# Mutating a minibinder against an HPr protein

The target is an HPr component from Oscillospiraceae, a phosphate carrier of the bacterial phosphotransferase system. Its site combines a hydrophobic helical surface with polar and charged side chains and an adjoining loop.

Target sequence: MVTEYTAYKIRFTTVKEVQQFIRLANMVGYTIDLKQSHYCVNASSIVGIFALDLENEVIMFVPTEHEKNAEEMFAEFIIK

Starting binder, 78 residues: SERNRAILARFEAEWRAVEGGEASEETLRAYMPSLLARIAYFLTNGFQNEEDDEIEAALIELLLKFSKKLREVERRAQ

Folding the sequences together gives this model.
Amino acid sequence: MVTEYTAYKIRFTTVKEVQQFIRLANMVGYTIDLKQSHYCVNASSIVGIFALDLENEVIMFVPTEHEKNAEEMFAEFIIK
Amino acid sequence: SERNRAILARFEAEWRAVEGGEASEETLRAYMPSLLARIAYFLTNGFQNEEDDEIEAALIELLLKFSKKLREVERRAQ
Repeated sequence: MVTEYTAYKIRFTTVKEVQQFIRLANMVGYTIDLKQSHYCVNASSIVGIFALDLENEVIMFVPTEHEKNAEEMFAEFIIK
Repeated sequence: SERNRAILARFEAEWRAVEGGEASEETLRAYMPSLLARIAYFLTNGFQNEEDDEIEAALIELLLKFSKKLREVERRAQ
């Protein structure tokens, strides 16, 4: 089976944004994957998230069936 | 809470040692799992008062500092 994913560019400017993102990623109930360069990690994993260079852009993958919720919940992190 | 403040203070002291050049790459790698575990515990258990919320943010800030320092040290070793 193939699940469709929608990609969003995200960035964090403050520690509070990182804190909030981690909380939201563990609350929404669907799988979120993060990619940066050749790293791919699960957004629910603290070990995974902090392996990334959070000072730079990260690509967030959300199941397309949840894209409306993700656009609402993660709006402050999404960049064009 | 007093316990959470004490935990934060211990990690702050460890950062001061690292920041001052008192810790090796091996020491940095040894601290990362315990700091990650404490942050994961906080996020899982949902401490809801303002003090604990601020302590959580401070732990995340420390983890970001440790992570950046480790990345710099690893880059130099290559």

All structures and binding effects here are computed predictions, not measurements. Each trial alters the current lead, the best design so far. Residues belong to the binder unless marked as the target's.

1. With tryptophan in place of Leu36, phenylalanine in place of Leu43, tyrosine in place of Asp53 and glutamine in place of Glu56, does the binder become less sticky? Yes, far less, by prediction. No reliable pose emerges. Two acids that pair with target Arg23 disappear, and larger rings may crowd target Ile46.

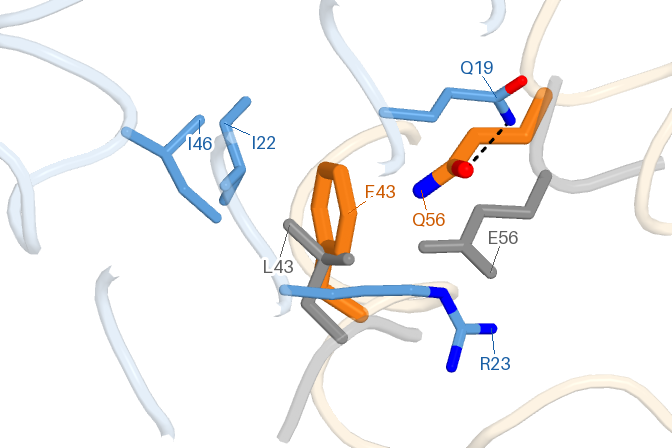
Phenylalanine at 43 and glutamine at 56 with target Gln19, Ile22, Arg23 and Ile46; old side chains are gray, new ones orange and target residues blue. Each close-up shows one of several predicted models, with close polar atoms joined by dashes; only those that persist from model to model count as bonds in the text.

2. Is a variant with glutamate in place of Asp53, methionine in place of Leu63, aspartate in place of Ser67 and arginine in place of Lys68 a poorer binder than the current lead? Yes, it is predicted to be much poorer. Its placement is uncertain, although positions 53 and 68 keep their charges. Side-chain reach may matter, or an acid may sit badly beside target Phe50.

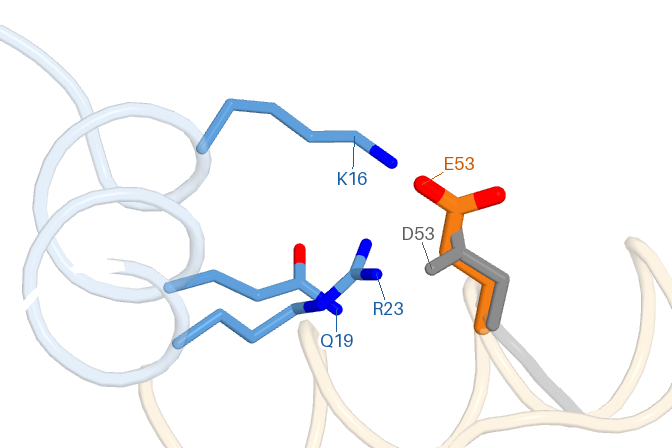
Glutamate at 53 with target Lys16, Gln19 and Arg23.

3. Does isoleucine in place of Glu61 improve recognition of the target? No, predicted recognition worsens. Either side chain on helix 3 rests against target Val15, but neighboring Ile60 loses contact with target Val18, which may explain the cost.

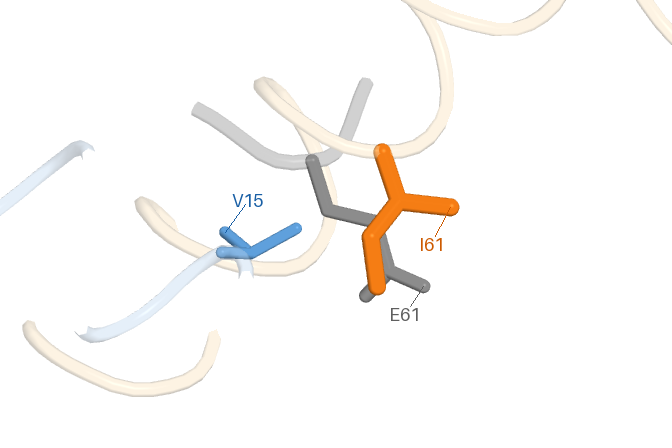
Isoleucine at 61 with target Val15.

4. Any binding penalty from isoleucine in place of both Leu35 and Leu36, glutamine in place of Glu56 and glycine in place of Ser67? Yes, a large predicted penalty. The complex cannot be modelled with confidence. Glutamine cannot keep the salt bridge to target Arg23, and glycine may loosen helix 3.

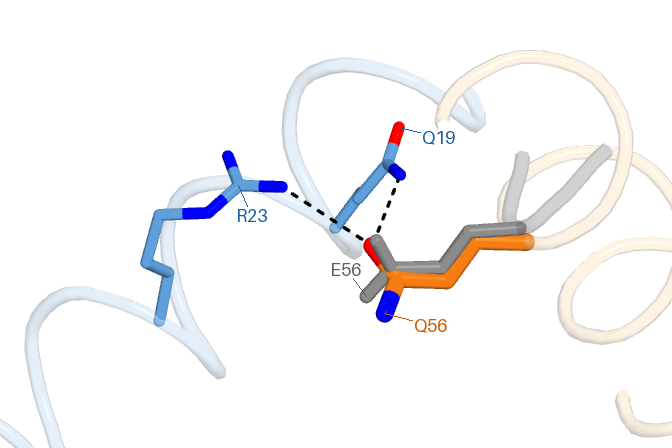
Glutamine at 56 with target Gln19 and Arg23.

5. With isoleucine in place of Ala57, does the binder become less sticky? No, it is predicted to be stickier, and becomes the current lead. Alanine on helix 3 only grazes target Val15, Lys16 and Gln19, whereas isoleucine nestles against all three. Filling this space apparently outweighs the loss of a backbone hydrogen bond between Asp53 and target Gln19.

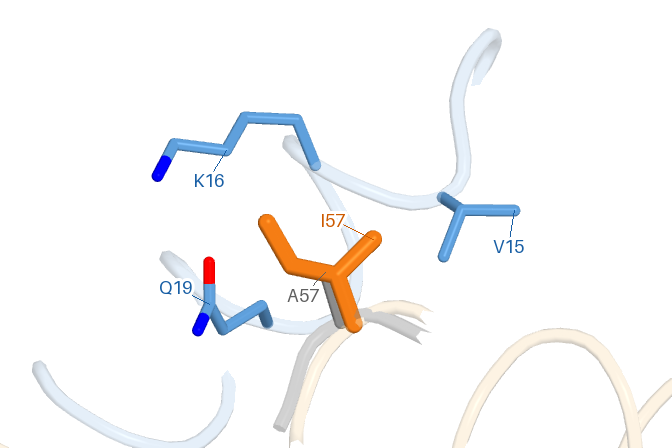
Isoleucine at 57 with target Val15, Lys16 and Gln19.

6. Do tyrosine in place of Leu36, glutamate in place of Asp53, valine in place of Ile57 and phenylalanine in place of Leu63 make a poorer binder? Yes, a far poorer one is predicted, with no dependable pose. Both leucines lie against target Phe50, where rings may be too bulky, and valine may surrender some of the new packing.

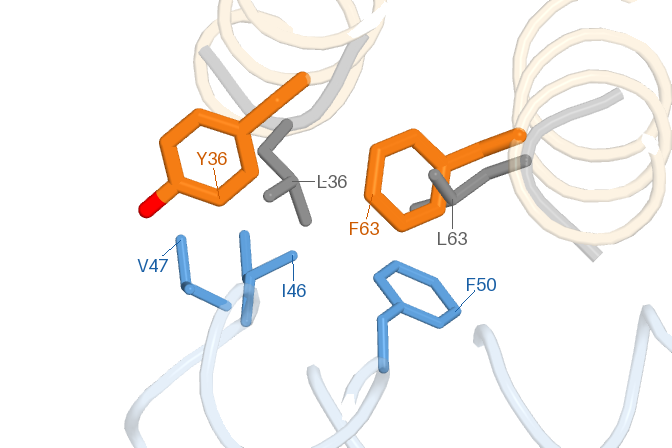
Tyrosine at 36 and phenylalanine at 63 with target Ile46, Val47 and Phe50.

7. Does isoleucine in place of Leu64 confer improved recognition? No, computed recognition worsens. Contact with target Phe50 and Leu54 persists, and Ser67 even gains a hydrogen bond to the backbone of target Phe50. The contacts do not explain the decline.

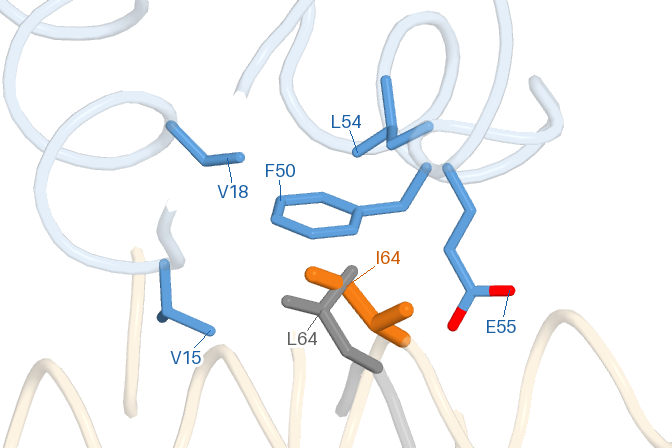
Isoleucine at 64 with target Val15, Val18, Phe50, Leu54 and Glu55.

8. Any penalty from glutamate in place of Phe47, lysine in place of Asp53 and threonine in place of both Ile60 and Arg71? Yes, a heavy one is predicted, and the binding mode is unresolved. Lysine could repel target Lys16 and Arg23. The threonines offer less nonpolar surface to target Val15, Val18 and Phe50, and no charge to pair with the target's own Asp53.

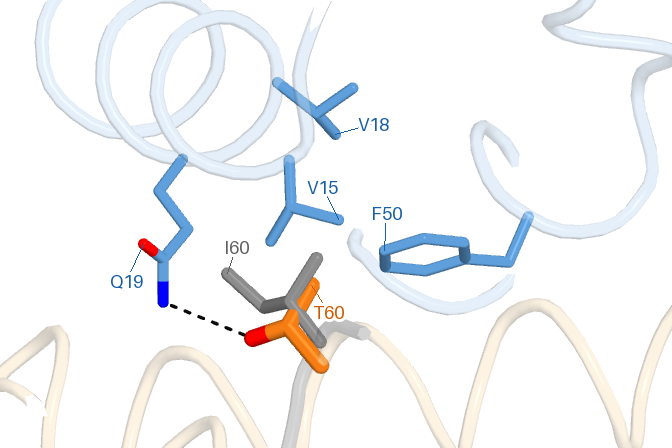
Threonine at 60 with target Val15, Val18, Gln19 and Phe50.

9. With valine in place of Leu36, phenylalanine in place of Leu43, tryptophan in place of Ile60 and methionine in place of Glu61, is the binder less sticky? Yes, much less, as modelled. It finds no convincing position. Ile60 sits among target Val15, Val18, Gln19 and Phe50, where tryptophan may not fit, though the other mutations could contribute.

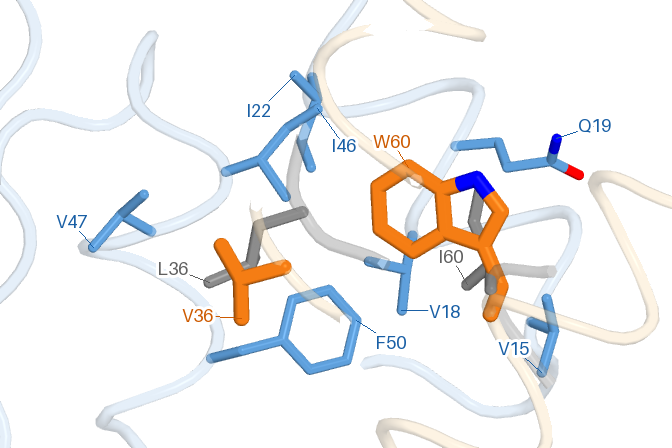
Tryptophan at 60 and valine at 36 with target Val15, Val18, Gln19, Ile22, Ile46, Val47 and Phe50.

10. Do glycine in place of Glu22, arginine in place of Tyr31, isoleucine in place of Met32 and leucine in place of Phe47 make a poorer binder? No, a better one is predicted, and all four carry forward. The first three positions make no lasting target contact, while loop position 47 lets go of target Arg23. Leu36 also leaves the interface, but Ala40 meets target Ile46, and Arg71 hydrogen-bonds to the backbone of target Leu52. The binder may be settling differently, though no single mutation can be credited.

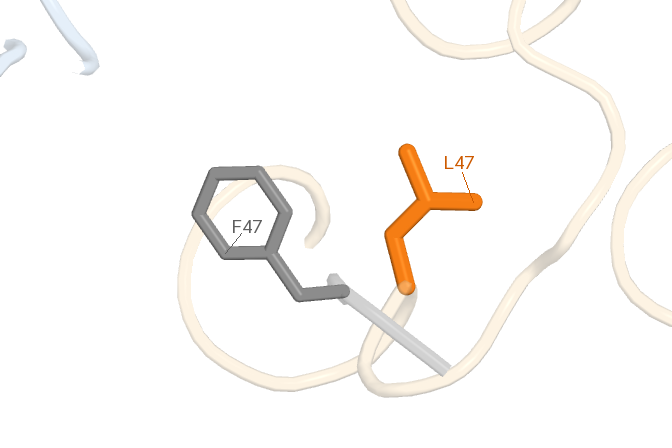
Leucine at 47, with the old binder laid onto the new pose and no target residue near enough to draw.

11. Do phenylalanine in place of Leu43, aspartate in place of Glu56, glycine in place of Leu64 and histidine in place of Ser67 improve recognition? No, predicted recognition worsens sharply, leaving the pose in doubt. Glycine removes the side chain that covers target Phe50 and Leu54, and the shorter acid may fail to reach target Gln19 and Arg23.

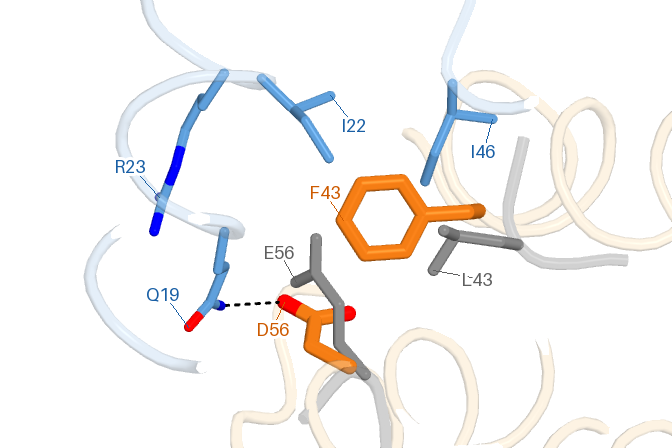
Aspartate at 56 and phenylalanine at 43 with target Gln19, Ile22, Arg23 and Ile46.

12. Any penalty from phenylalanine in place of Leu43, leucine in place of Asp53, aspartate in place of Ile60 and lysine in place of Arg71? Yes, a severe computed penalty, with no trustworthy structure of the complex. Leucine cannot form salt bridges with target Lys16 and Arg23, while aspartate would bury a charge in the hydrophobic patch.

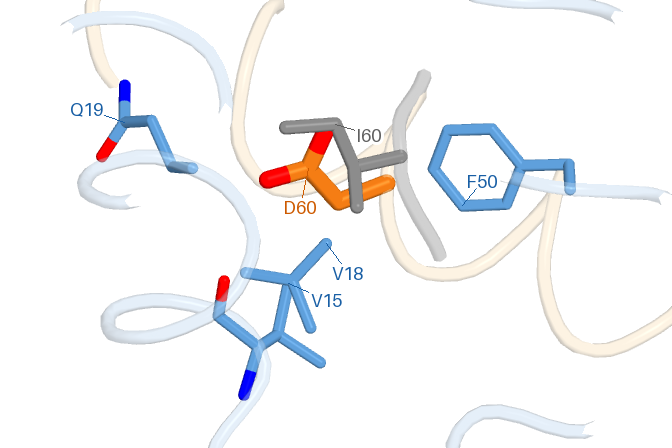
Aspartate at 60, laid onto the earlier pose, with target Val15, Val18, Gln19 and Phe50.

13. With arginine in place of both Ala37 and Ser67, isoleucine in place of Leu43 and glutamine in place of Leu63, does the binder become less sticky? Yes, it is expected to be far less sticky. Its orientation is unclear. In the current lead, Leu63 leans on target Phe50 and Ser67 bonds to that residue's backbone, roles that polar glutamine and long arginine may fill poorly.

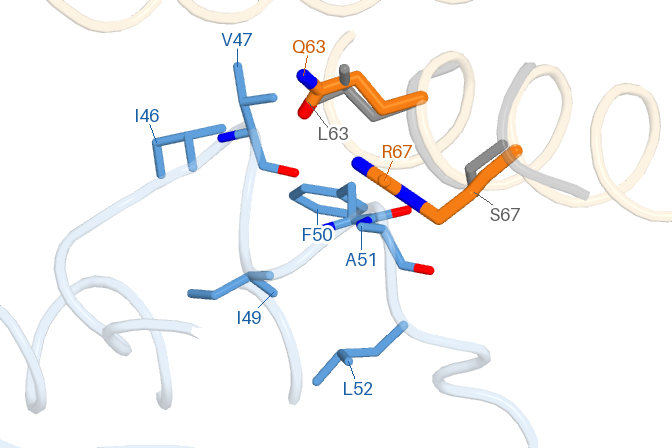
Arginine at 67 and glutamine at 63, laid onto the earlier pose, with target Ile46, Val47, Ile49, Phe50, Ala51 and Leu52.

14. Does glycine in place of Ser67 make a poorer binder than the current lead? Yes, a poorer one by prediction. The hydrogen bond to the backbone of target Phe50 gives way to a glancing contact. The missing hydroxyl probably matters, and glycine may also make the helix less stable.

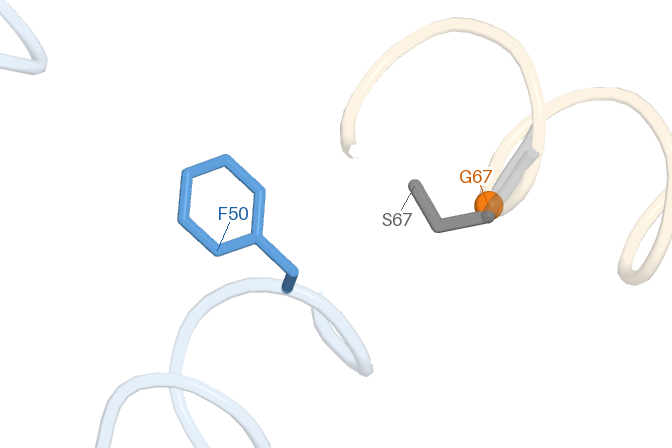
Glycine at 67 with target Phe50.

15. Do phenylalanine in place of Ala40, tryptophan in place of Asp53 and methionine in place of both Ile60 and Leu63 improve recognition? No, modelled recognition is far worse, and no clear pose remains. Tryptophan cannot supply the salt bridges of Asp53, and a ring at 40 may collide with target Ile46.

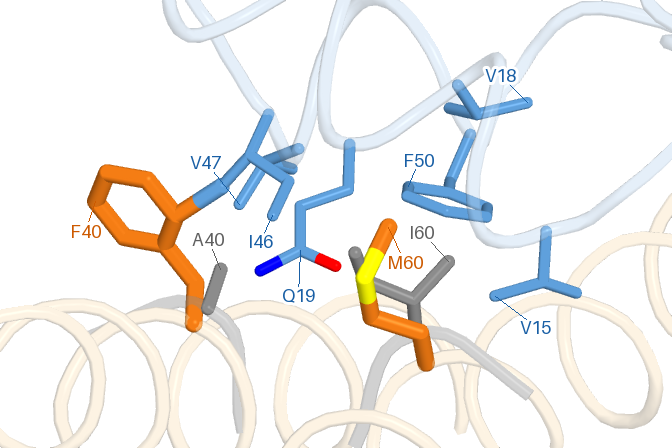
Methionine at 60 and phenylalanine at 40 with target Val15, Val18, Gln19, Ile46, Val47 and Phe50.

16. Any penalty from arginine in place of Glu2, aspartate in place of Glu25, isoleucine in place of Leu36 and glutamate in place of Ala37? None; it is a predicted bonus, and all four join the current lead. Position 37 on helix 2 only brushes target Val47 before and after, and the others make no consistent contact. The contacts leave this gain unexplained.

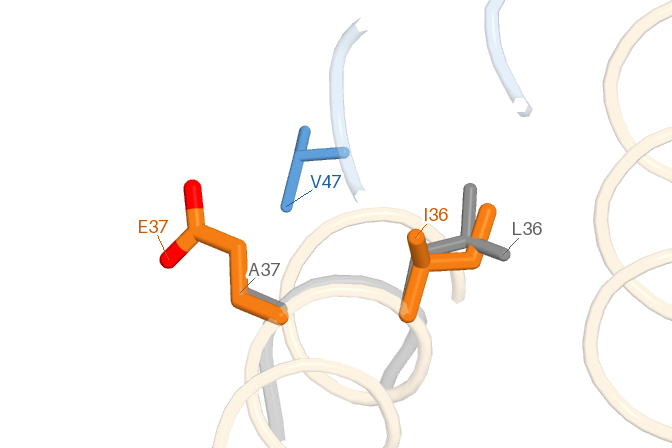
Glutamate at 37 and isoleucine at 36 with target Val47.

17. With leucine in place of both Ala40 and Ile57, alanine in place of Glu56 and glutamate in place of Leu63, is the binder less sticky? Yes, far less in the prediction, which cannot place it reliably. Alanine forfeits the polar bonds to target Gln19 and Arg23, and glutamate probably suits target Phe50 poorly.

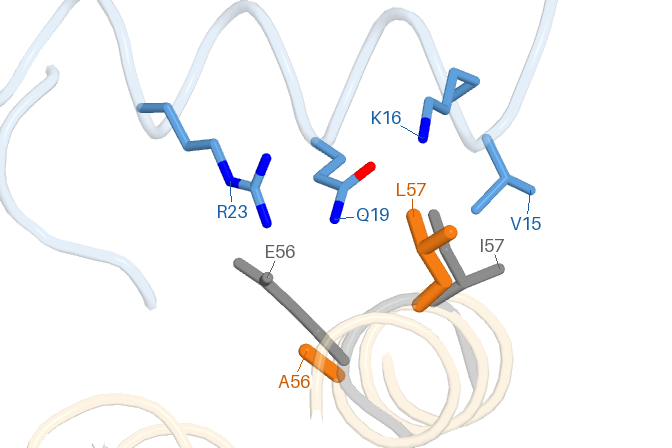
Leucine at 57 and alanine at 56, laid onto the earlier pose, with target Val15, Lys16, Gln19 and Arg23.

18. Do glutamine in place of Ala40, aspartate in place of Glu61, lysine in place of Leu64 and methionine in place of Lys68 make a poorer binder? Yes, a much poorer one is predicted, without a settled pose. The chemistry looks mismatched: polar groups would face target Ile46, Phe50 and Leu54, while target Glu55 loses its charged partner.

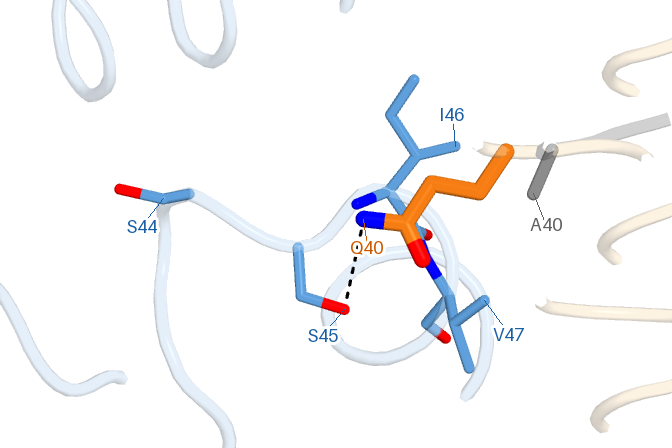
Glutamine at 40 with target Ser44, Ser45, Ile46 and Val47.

19. Does glycine in place of Glu50 improve recognition? No; predicted recognition is about the same, so the current lead stays. This helix 3 glutamate has no stable target contact, and glycine only skims target Arg23, so little seems to be lost or gained.

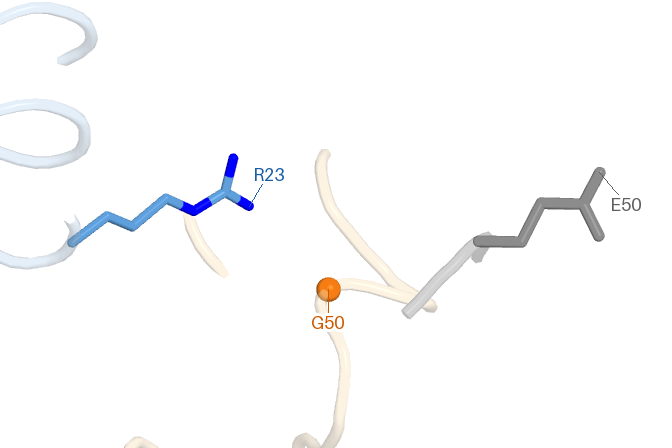
Glycine at 50 with target Arg23, the old binder laid onto the new pose.

The best design comes from trial 16 and is predicted to bind far better than the start. It carries Arg2, Gly22, Asp25, Arg31, Ile32, Ile36, Glu37, Leu47 and Ile57.

Final sequence: SRRNRAILARFEAEWRAVEGGGASDETLRARIPSLIERIAYFLTNGLQNEEDDEIEIALIELLLKFSKKLREVERRAQ

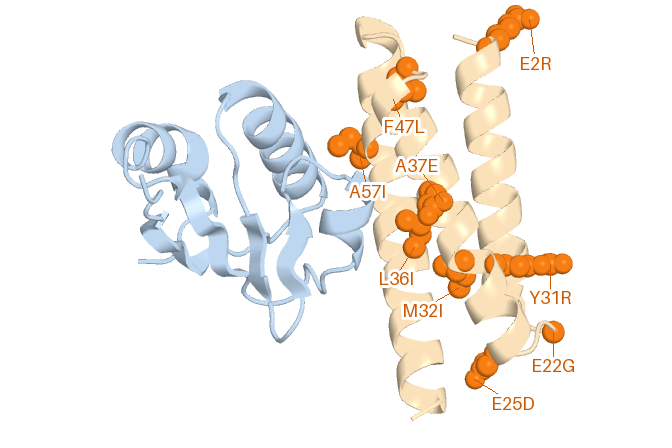
The final complex, with the target pale blue, the binder pale orange and side chains that differ from the start as orange spheres.

The predictions favor an aliphatic face on helix 3. Ile57 and Ile60 meet the surface around target Val15 and Gln19, while Ile60, Leu63 and Leu64 surround target Phe50. From helix 2, Ala40 and Leu43 cover target Ile46. Single mutations favor isoleucine over alanine at 57, but leucine at 64 and glutamate at 61 over isoleucine, so fit appears to count as well as hydrophobicity.

Around this core, the favored designs keep acids at 53 and 56 for target Lys16, Gln19 and Arg23, and a serine hydroxyl at 67 for the backbone of target Phe50. Basic residues at 68 and 71 pair with target Glu55 and target Asp53, respectively. The predictions disfavor combinations that remove these partners or put charges or bulky rings into the core, although grouped mutations leave the cost of each one uncertain.